Side-chain requirements of a minibinder against an SDR family oxidoreductase

The target was an SDR family NAD(P)-dependent oxidoreductase from Alphaproteobacteria: MADRLKGKTALIVGAGQTPGETIGNGRAMSILFAREGAQVLCVDRVAERAEETAAMIVAEGGQATAFTANVTKADDVAVMIEEAKARLGRIDILVNNVGVGGGDGPAHRVEEAAFDRILSVNLKGMWLTIKAAIPTMREQGGGAIVNISSLAGIAGETRWPTRSPRRP

The starting design was an 85-residue minibinder: MLTLEEFEEKLEEKFEEALEDNDEEKVKEIIELIAEYAEELIKEDDDDGDIFIINMLDDDDDDSMEKMMKKVEKVMKKYEKKKNS

Co-folded model of the target and the binder:
Amino acid sequence: MADRLKGKTALIVGAGQTPGETIGNGRAMSILFAREGAQVLCVDRVAERAEETAAMIVAEGGQATAFTANVTKADDVAVMIEEAKARLGRIDILVNNVGVGGGDGPAHRVEEAAFDRILSVNLKGMWLTIKAAIPTMREQGGGAIVNISSLAGIAGETRWPTRSPRRP
Amino acid sequence: MLTLEEFEEKLEEKFEEALEDNDEEKVKEIIELIAEYAEELIKEDDDDGDIFIINMLDDDDDDSMEKMMKKVEKVMKKYEKKKNS
Repeated sequence: MADRLKGKTALIVGAGQTPGETIGNGRAMSILFAREGAQVLCVDRVAERAEETAAMIVAEGGQATAFTANVTKADDVAVMIEEAKARLGRIDILVNNVGVGGGDGPAHRVEEAAFDRILSVNLKGMWLTIKAAIPTMREQGGGAIVNISSLAGIAGETRWPTRSPRRP
Repeated sequence: MLTLEEFEEKLEEKFEEALEDNDEEKVKEIIELIAEYAEELIKEDDDDGDIFIINMLDDDDDDSMEKMMKKVEKVMKKYEKKKNS
């Protein structure tokens, strides 16, 4: 059962996270898809964070590389789509992870106005990425777009449970 | 159907409303609005394309990851059948 996505490719936007935190949804999704046989392109605006996720996948024998993009910039989105096509050959699955907690320092230090700005930027990035991926998926004859919300930063120390650690 | 400019203006308005309340439910509404408009774009060109949008907004439910994976797998199987026909 572990090869449900064998031969598929996935572009994962928001795949990185702050080192040392419990695994967030973007990283968890990247690892899950690779374990199911997909080739994964891990994207984050912070290079080291995407690279860590890709390295975790490769360390398990999966297929992943990393790419740095700021998806709130249309030009970066266009480059990201072309890189995904070049590296993966196709984009079968697009994952958009909207989150505010990973990379802005401790959540309790983020001012409310800074939260609102970061969230606005992340939702814009989701839209721009979907808009840019549709032509490629249409040419391929289909695809899946998965939108994930990770709202820990908006709700502060919300009762949204983090996933049980997949690693110690 | 809204034009792209009209949609992006509406999106900005909805975002401002969500900021006033700092409300998780309003963020989910925005994500749903993005998905709805994207689905309209997919259908606009008379293509019977198989681009499917899955919103996973209950992300810490024990079952939610597996439910999402089953949906993705189902989409991939439909897509594979169409490509082979």

The binder's first two helices covered a hydrophobic target surface around Leu119, Leu123 and Trp127. Its single strand paired with the target backbone from Gly143 to Asn147, and a loop led to its third helix, which lay against target Arg4, Met29, Leu32 and Phe33. All structures and outcomes here were predicted computationally, and none was tested by experiment. Each variant carried changes to the binder and was compared with the current lead, the best design so far.

1. Aspartate 23 to serine was combined with aspartate 59 to phenylalanine. Both lay in loops, where Asp23 had no stable partner and Asp59 hydrogen-bonded to target Asn25. Predicted binding improved, and this variant became the current lead. Ser23 only grazed target Phe115, whereas Phe59 nestled against Asn25, Met29, Ile148 and Trp160, with backbone hydrogen bonds to Ser149 and Ser150. Burial of the ring may have helped, although neither change was tested alone.

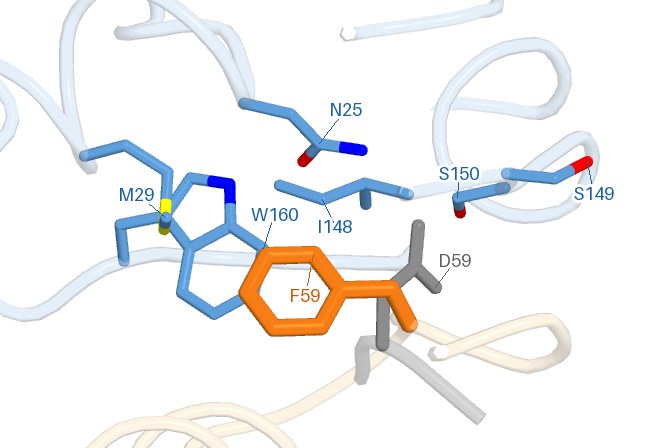
Aspartate 59 to phenylalanine near target Met29, Ile148 and Trp160, with the old side chain gray, the new orange and target residues blue. The close-ups each come from a single predicted structure, whose polar contacts are dashed; only those that persist from model to model count as bonds in the text.

2. Leucine 11 to aspartate altered a first-helix contact with target Trp127, and glutamate 73 to aspartate a third-helix contact with Arg4. The variant came out behind in the prediction. Asp73 still reached Arg4, but Asp11 lost Trp127, suggesting that a short carboxylate was poor cover for the indole ring.

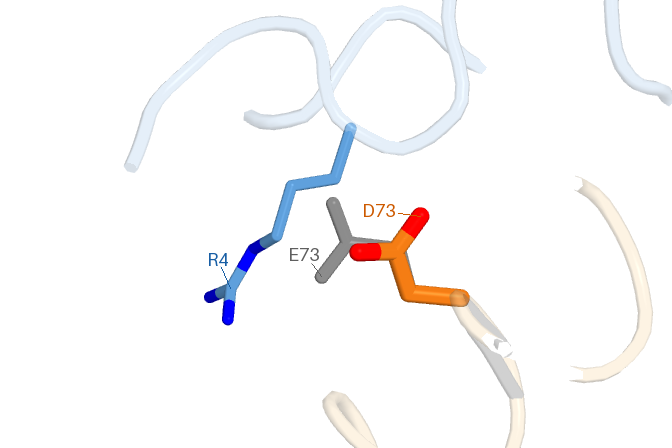
Glutamate 73 to aspartate beside target Arg4.

3. Leucine 19 to phenylalanine accompanied leucine 57 to lysine. Leu19 had rested on target Asp116, while loop residue Leu57 brushed Ser149. Predicted binding was greatly reduced. Phe19 added target Arg117 and Lys57 remained peripheral, but binder Phe59 lost its Ser149 backbone bond and Trp160 contact, pointing to a disturbed loop.

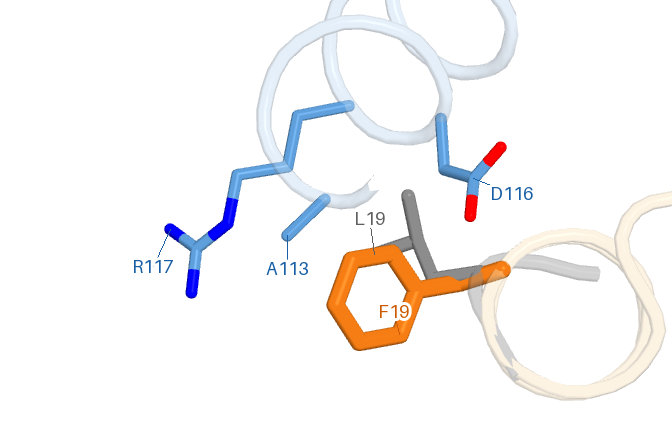
Leucine 19 to phenylalanine near target Asp116 and Arg117.

4. Tyrosine 37 to valine changed a second-helix neighbour of target Trp127, and phenylalanine 59 to tyrosine modified the ring against Met29 and Ile148. The predicted effect was strongly negative. Val37 retained Trp127, but Tyr59 made no lasting contact, perhaps because its hydroxyl was difficult to bury there.

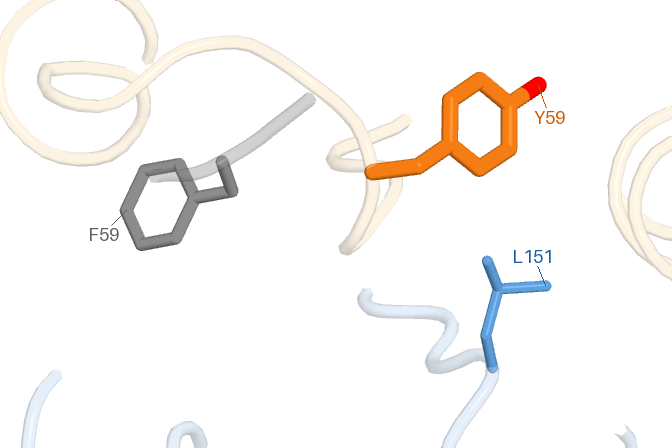
Phenylalanine 59 to tyrosine near target Leu151, with the old binder superimposed on the new pose.

5. Glutamate 8 to leucine was paired with isoleucine 54 to lysine. Glu8 had hydrogen-bonded to target Trp127 and formed a salt bridge with Lys131, while strand residue Ile54 touched Val146. The variant was far inferior by the score. Leu8 disengaged, and Lys54 kept its backbone bonds but lost Val146. Charge probably suited this nonpolar strand surface poorly, though first-helix packing also diminished.

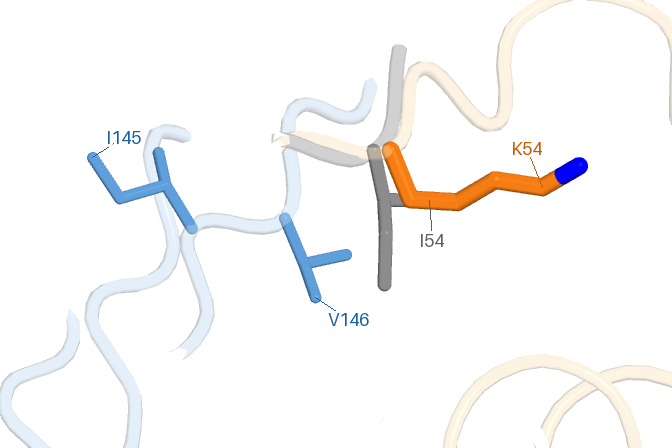
Isoleucine 54 to lysine beside target Ile145 and Val146.

6. Isoleucine 30 to glutamine altered a second-helix contact with target Leu123, and aspartate 50 to glutamate lengthened a residue backbone-paired with Gly143. The pair was predicted to impair binding. Both contacts survived, but binder Ile51 lost target Ile134. A polar amide may have matched Leu123 less well than isoleucine did.

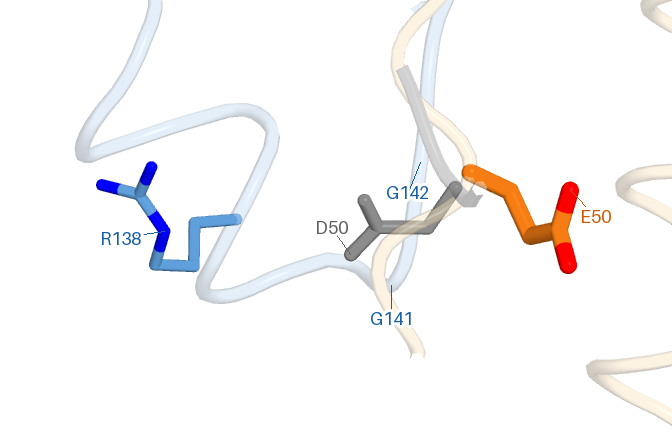
Aspartate 50 to glutamate near target Arg138, Gly141 and Gly142.

7. Isoleucine 51 to methionine came with phenylalanine 59 to aspartate. Strand residue Ile51 had fitted among target Ile134, Met137, Arg138, Gly142 and Ile145, and Phe59 against Met29 and Ile148. The variant fell far behind in the prediction. Met51 gained Gly143 but lost Ile134, Arg138 and Gly142, while Asp59 found no stable partner. Poorer packing at both sites probably contributed.

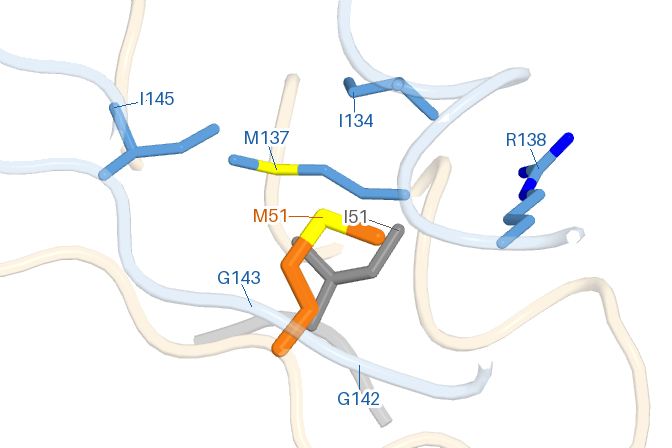
Isoleucine 51 to methionine among target Ile134, Met137 and Ile145.

8. Leucine 4 to lysine affected packing against target Trp127 and Lys131, and glutamate 73 to phenylalanine a contact with Arg4. Predicted binding was reduced. Phe73 retained Arg4, but Lys4 merely skimmed Lys131, and binder Glu8 also lost Trp127. Uncovering the tryptophan and bringing like charges together were plausible costs.

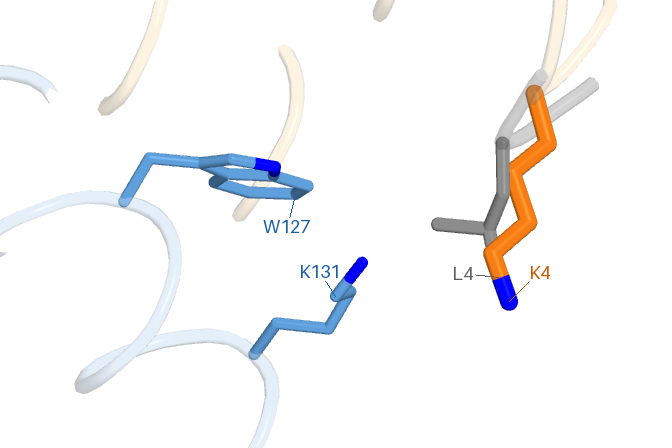
Leucine 4 to lysine beside target Trp127 and Lys131.

9. Phenylalanine 7 to tyrosine and phenylalanine 15 to histidine changed first-helix rings, the former against target Trp127 and the latter against Leu123 and Lys124. The predicted effect was negative. Tyr7 lost its contact, and His15 exchanged Leu123 for hydrogen bonds to Ser120. New polar interactions apparently did not compensate for lost hydrophobic packing.

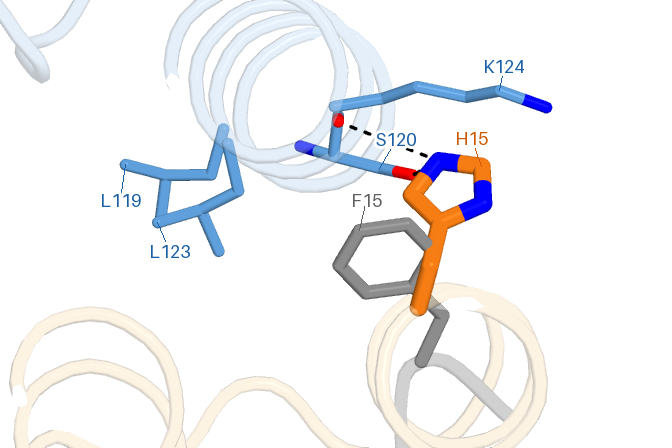
Phenylalanine 15 to histidine near target Ser120, Leu123 and Lys124.

10. Isoleucine 30 to proline was made with glutamate 66 to alanine. Ile30 had touched target Leu123, and Glu66 had formed a salt bridge with Arg4. The variant was inferior by the score. Pro30 still met Leu123, but the bridge disappeared, as did some packing elsewhere. Proline, lacking a backbone amide hydrogen, may have strained the second helix.

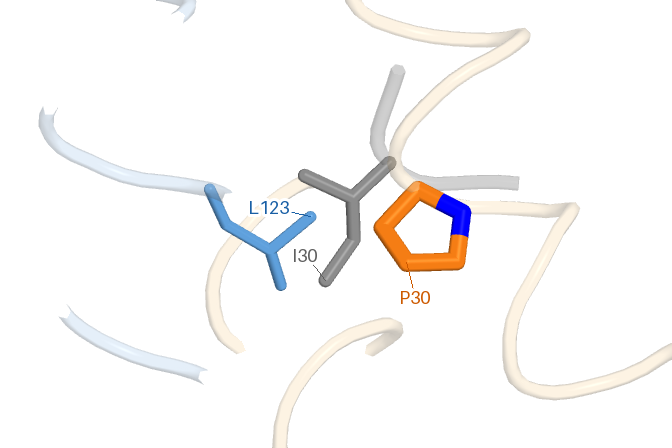
Isoleucine 30 to proline beside target Leu123.

11. Valine 27 to tyrosine enlarged a residue against target Leu119 and Leu123, while methionine 69 to aspartate replaced one among Arg4, Leu5, Leu32, Phe33 and Glu36. Predicted binding declined. The binder shifted, with Tyr27 hydrogen-bonding to target Asp116 and Asp69 scarcely reaching Leu32. Added bulk or the vacated hydrophobic patch could have been responsible.

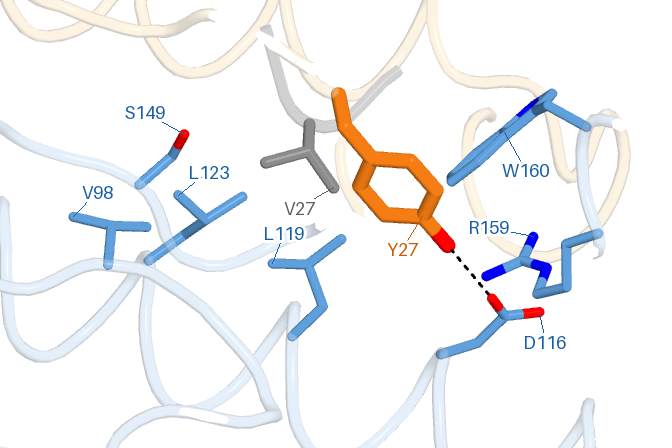
Valine 27 to tyrosine near target Asp116, Leu119, Leu123 and Trp160.

12. Aspartate 46 to tryptophan changed a loop residue without a stable partner, and isoleucine 51 to leucine reshaped the side chain between target Ile134 and Ile145. The variant came out behind in the prediction. Trp46 gained contacts around target Met137 and Arg138, but Leu51 lost Ile134, Arg138 and Gly142, as methionine had. This suggested that isoleucine's branching suited the site.

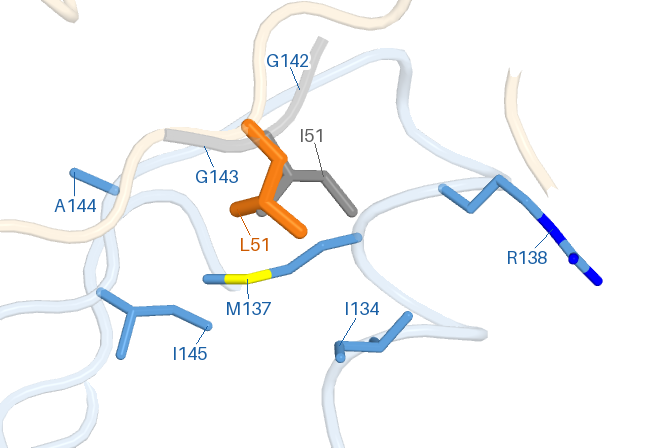
Isoleucine 51 to leucine among target Ile134, Met137 and Ile145.

13. Glutamate 8 to valine replaced the partner of target Trp127 and Lys131, and aspartate 50 to arginine the backbone partner of Gly143. Predicted binding was essentially unchanged, and the current lead was retained. Arg50 kept the backbone bond and touched target Gly141, while Val8 made only glancing contacts. The pose shifted, with binder Leu4 and Phe7 meeting target Leu123, which possibly offset losses at Trp127.

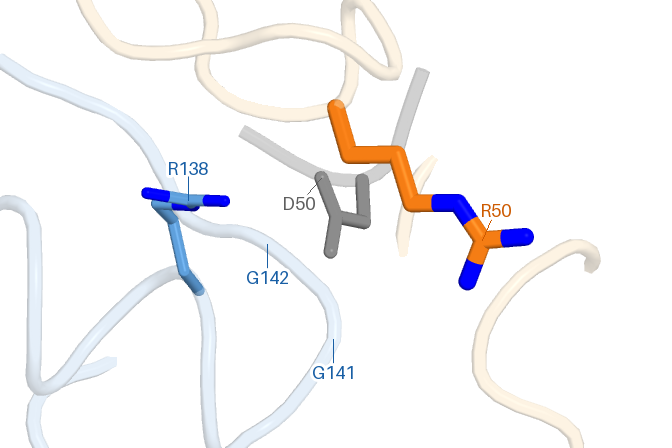
Aspartate 50 to arginine near target Arg138, Gly141 and Gly142.

14. Asparagine 22 to glutamate accompanied tyrosine 79 to leucine. Loop residue Asn22 had touched target Phe115 and hydrogen-bonded to Asp116. Third-helix Tyr79 had lain over Gly141 and Gly142, hydrogen-bonding to Arg90 and the Gln140 backbone. The variant came out ahead in the prediction and became the current lead. Glu22 kept Phe115, Leu79 settled on Gly142 and Gly143, and binder Asp60 gained packing against target Ser150. The lost hydrogen bonds appeared dispensable, but the contacts did not clearly explain the gain.

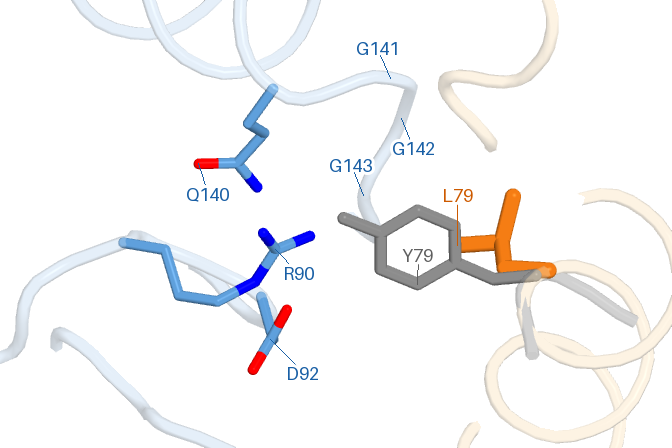
Tyrosine 79 to leucine near target Arg90, Gly142 and Gly143.

15. Isoleucine 30 to leucine altered the contact with target Leu123, and phenylalanine 59 to methionine those with Asn25, Met29 and Ile148. The changes were predicted to impair binding. Leu30 kept its partner, and Met59 retained Ile148 but lost Met29. Binder Asp58 also lost its backbone bond to target Ser149, so a flexible chain may have anchored the loop less well than the ring.

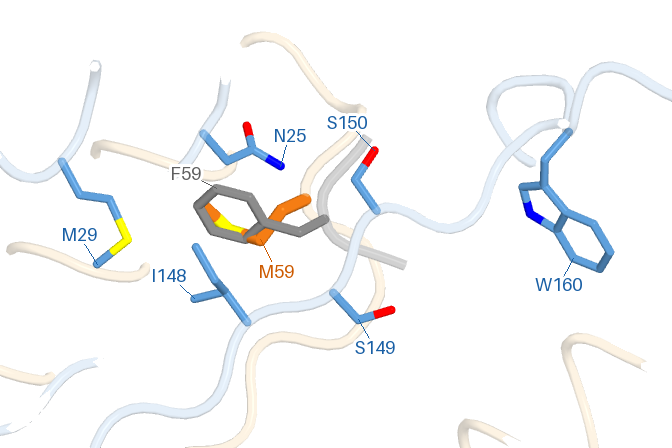
Phenylalanine 59 to methionine near target Asn25, Met29 and Ile148.

16. Aspartate 60 to threonine replaced a loop residue hydrogen-bonded to target Ser150, and glutamate 66 to glutamine the salt-bridge partner of Arg4. The predicted effect was roughly neutral, and neither change was kept. Both new residues made only faint contacts, suggesting that these polar interactions contributed little.

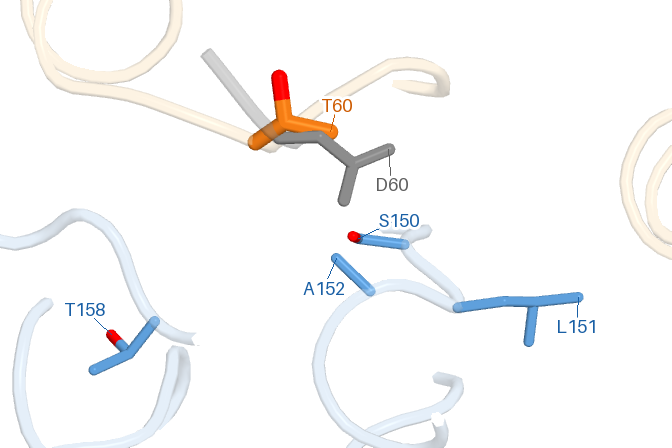
Aspartate 60 to threonine near target Ser150, Leu151 and Ala152.

The best design was variant 14, which carried Ser23 and Phe59 from variant 1 together with Glu22 and Leu79. It was far superior to the start by the score, and its interface was predicted with confidence.

Its sequence was: MLTLEEFEEKLEEKFEEALEDESEEKVKEIIELIAEYAEELIKEDDDDGDIFIINMLDFDDDDSMEKMMKKVEKVMKKLEKKKNS

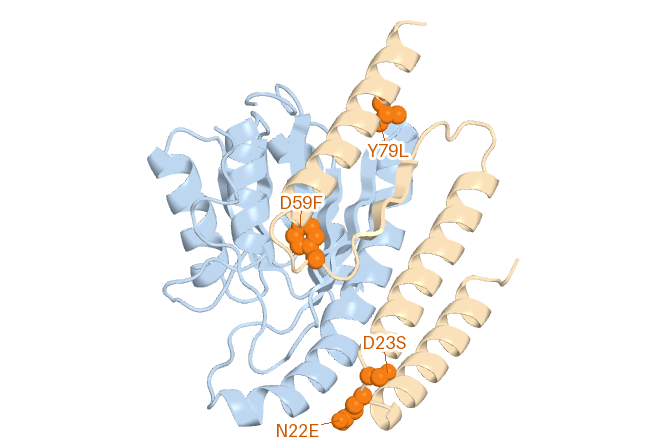
The final complex, with the target pale blue, the binder pale orange and side chains differing from the start as orange spheres.

Overall, the predictions favored a binder strand paired along target Gly143 to Ser149 and flanked by hydrophobic packing. On the binder, they favored branched Ile51 against target Ile134, nonpolar Ile54 against Val146, and Phe59 against Met29 and Ile148. In the helices, they favored Leu4, Phe7 and Leu11 around target Trp127, Phe15 and Ile30 on Leu123, and Met69 beside Leu32 and Phe33. Polar contacts from binder positions 8, 22, 60, 66 and 79 appeared more replaceable. Because changes came in pairs, these individual preferences remained inferences. The predictions disfavored charged or polar groups at the hydrophobic positions, proline within the second helix, and even conservative replacements of binder Ile51 or Phe59.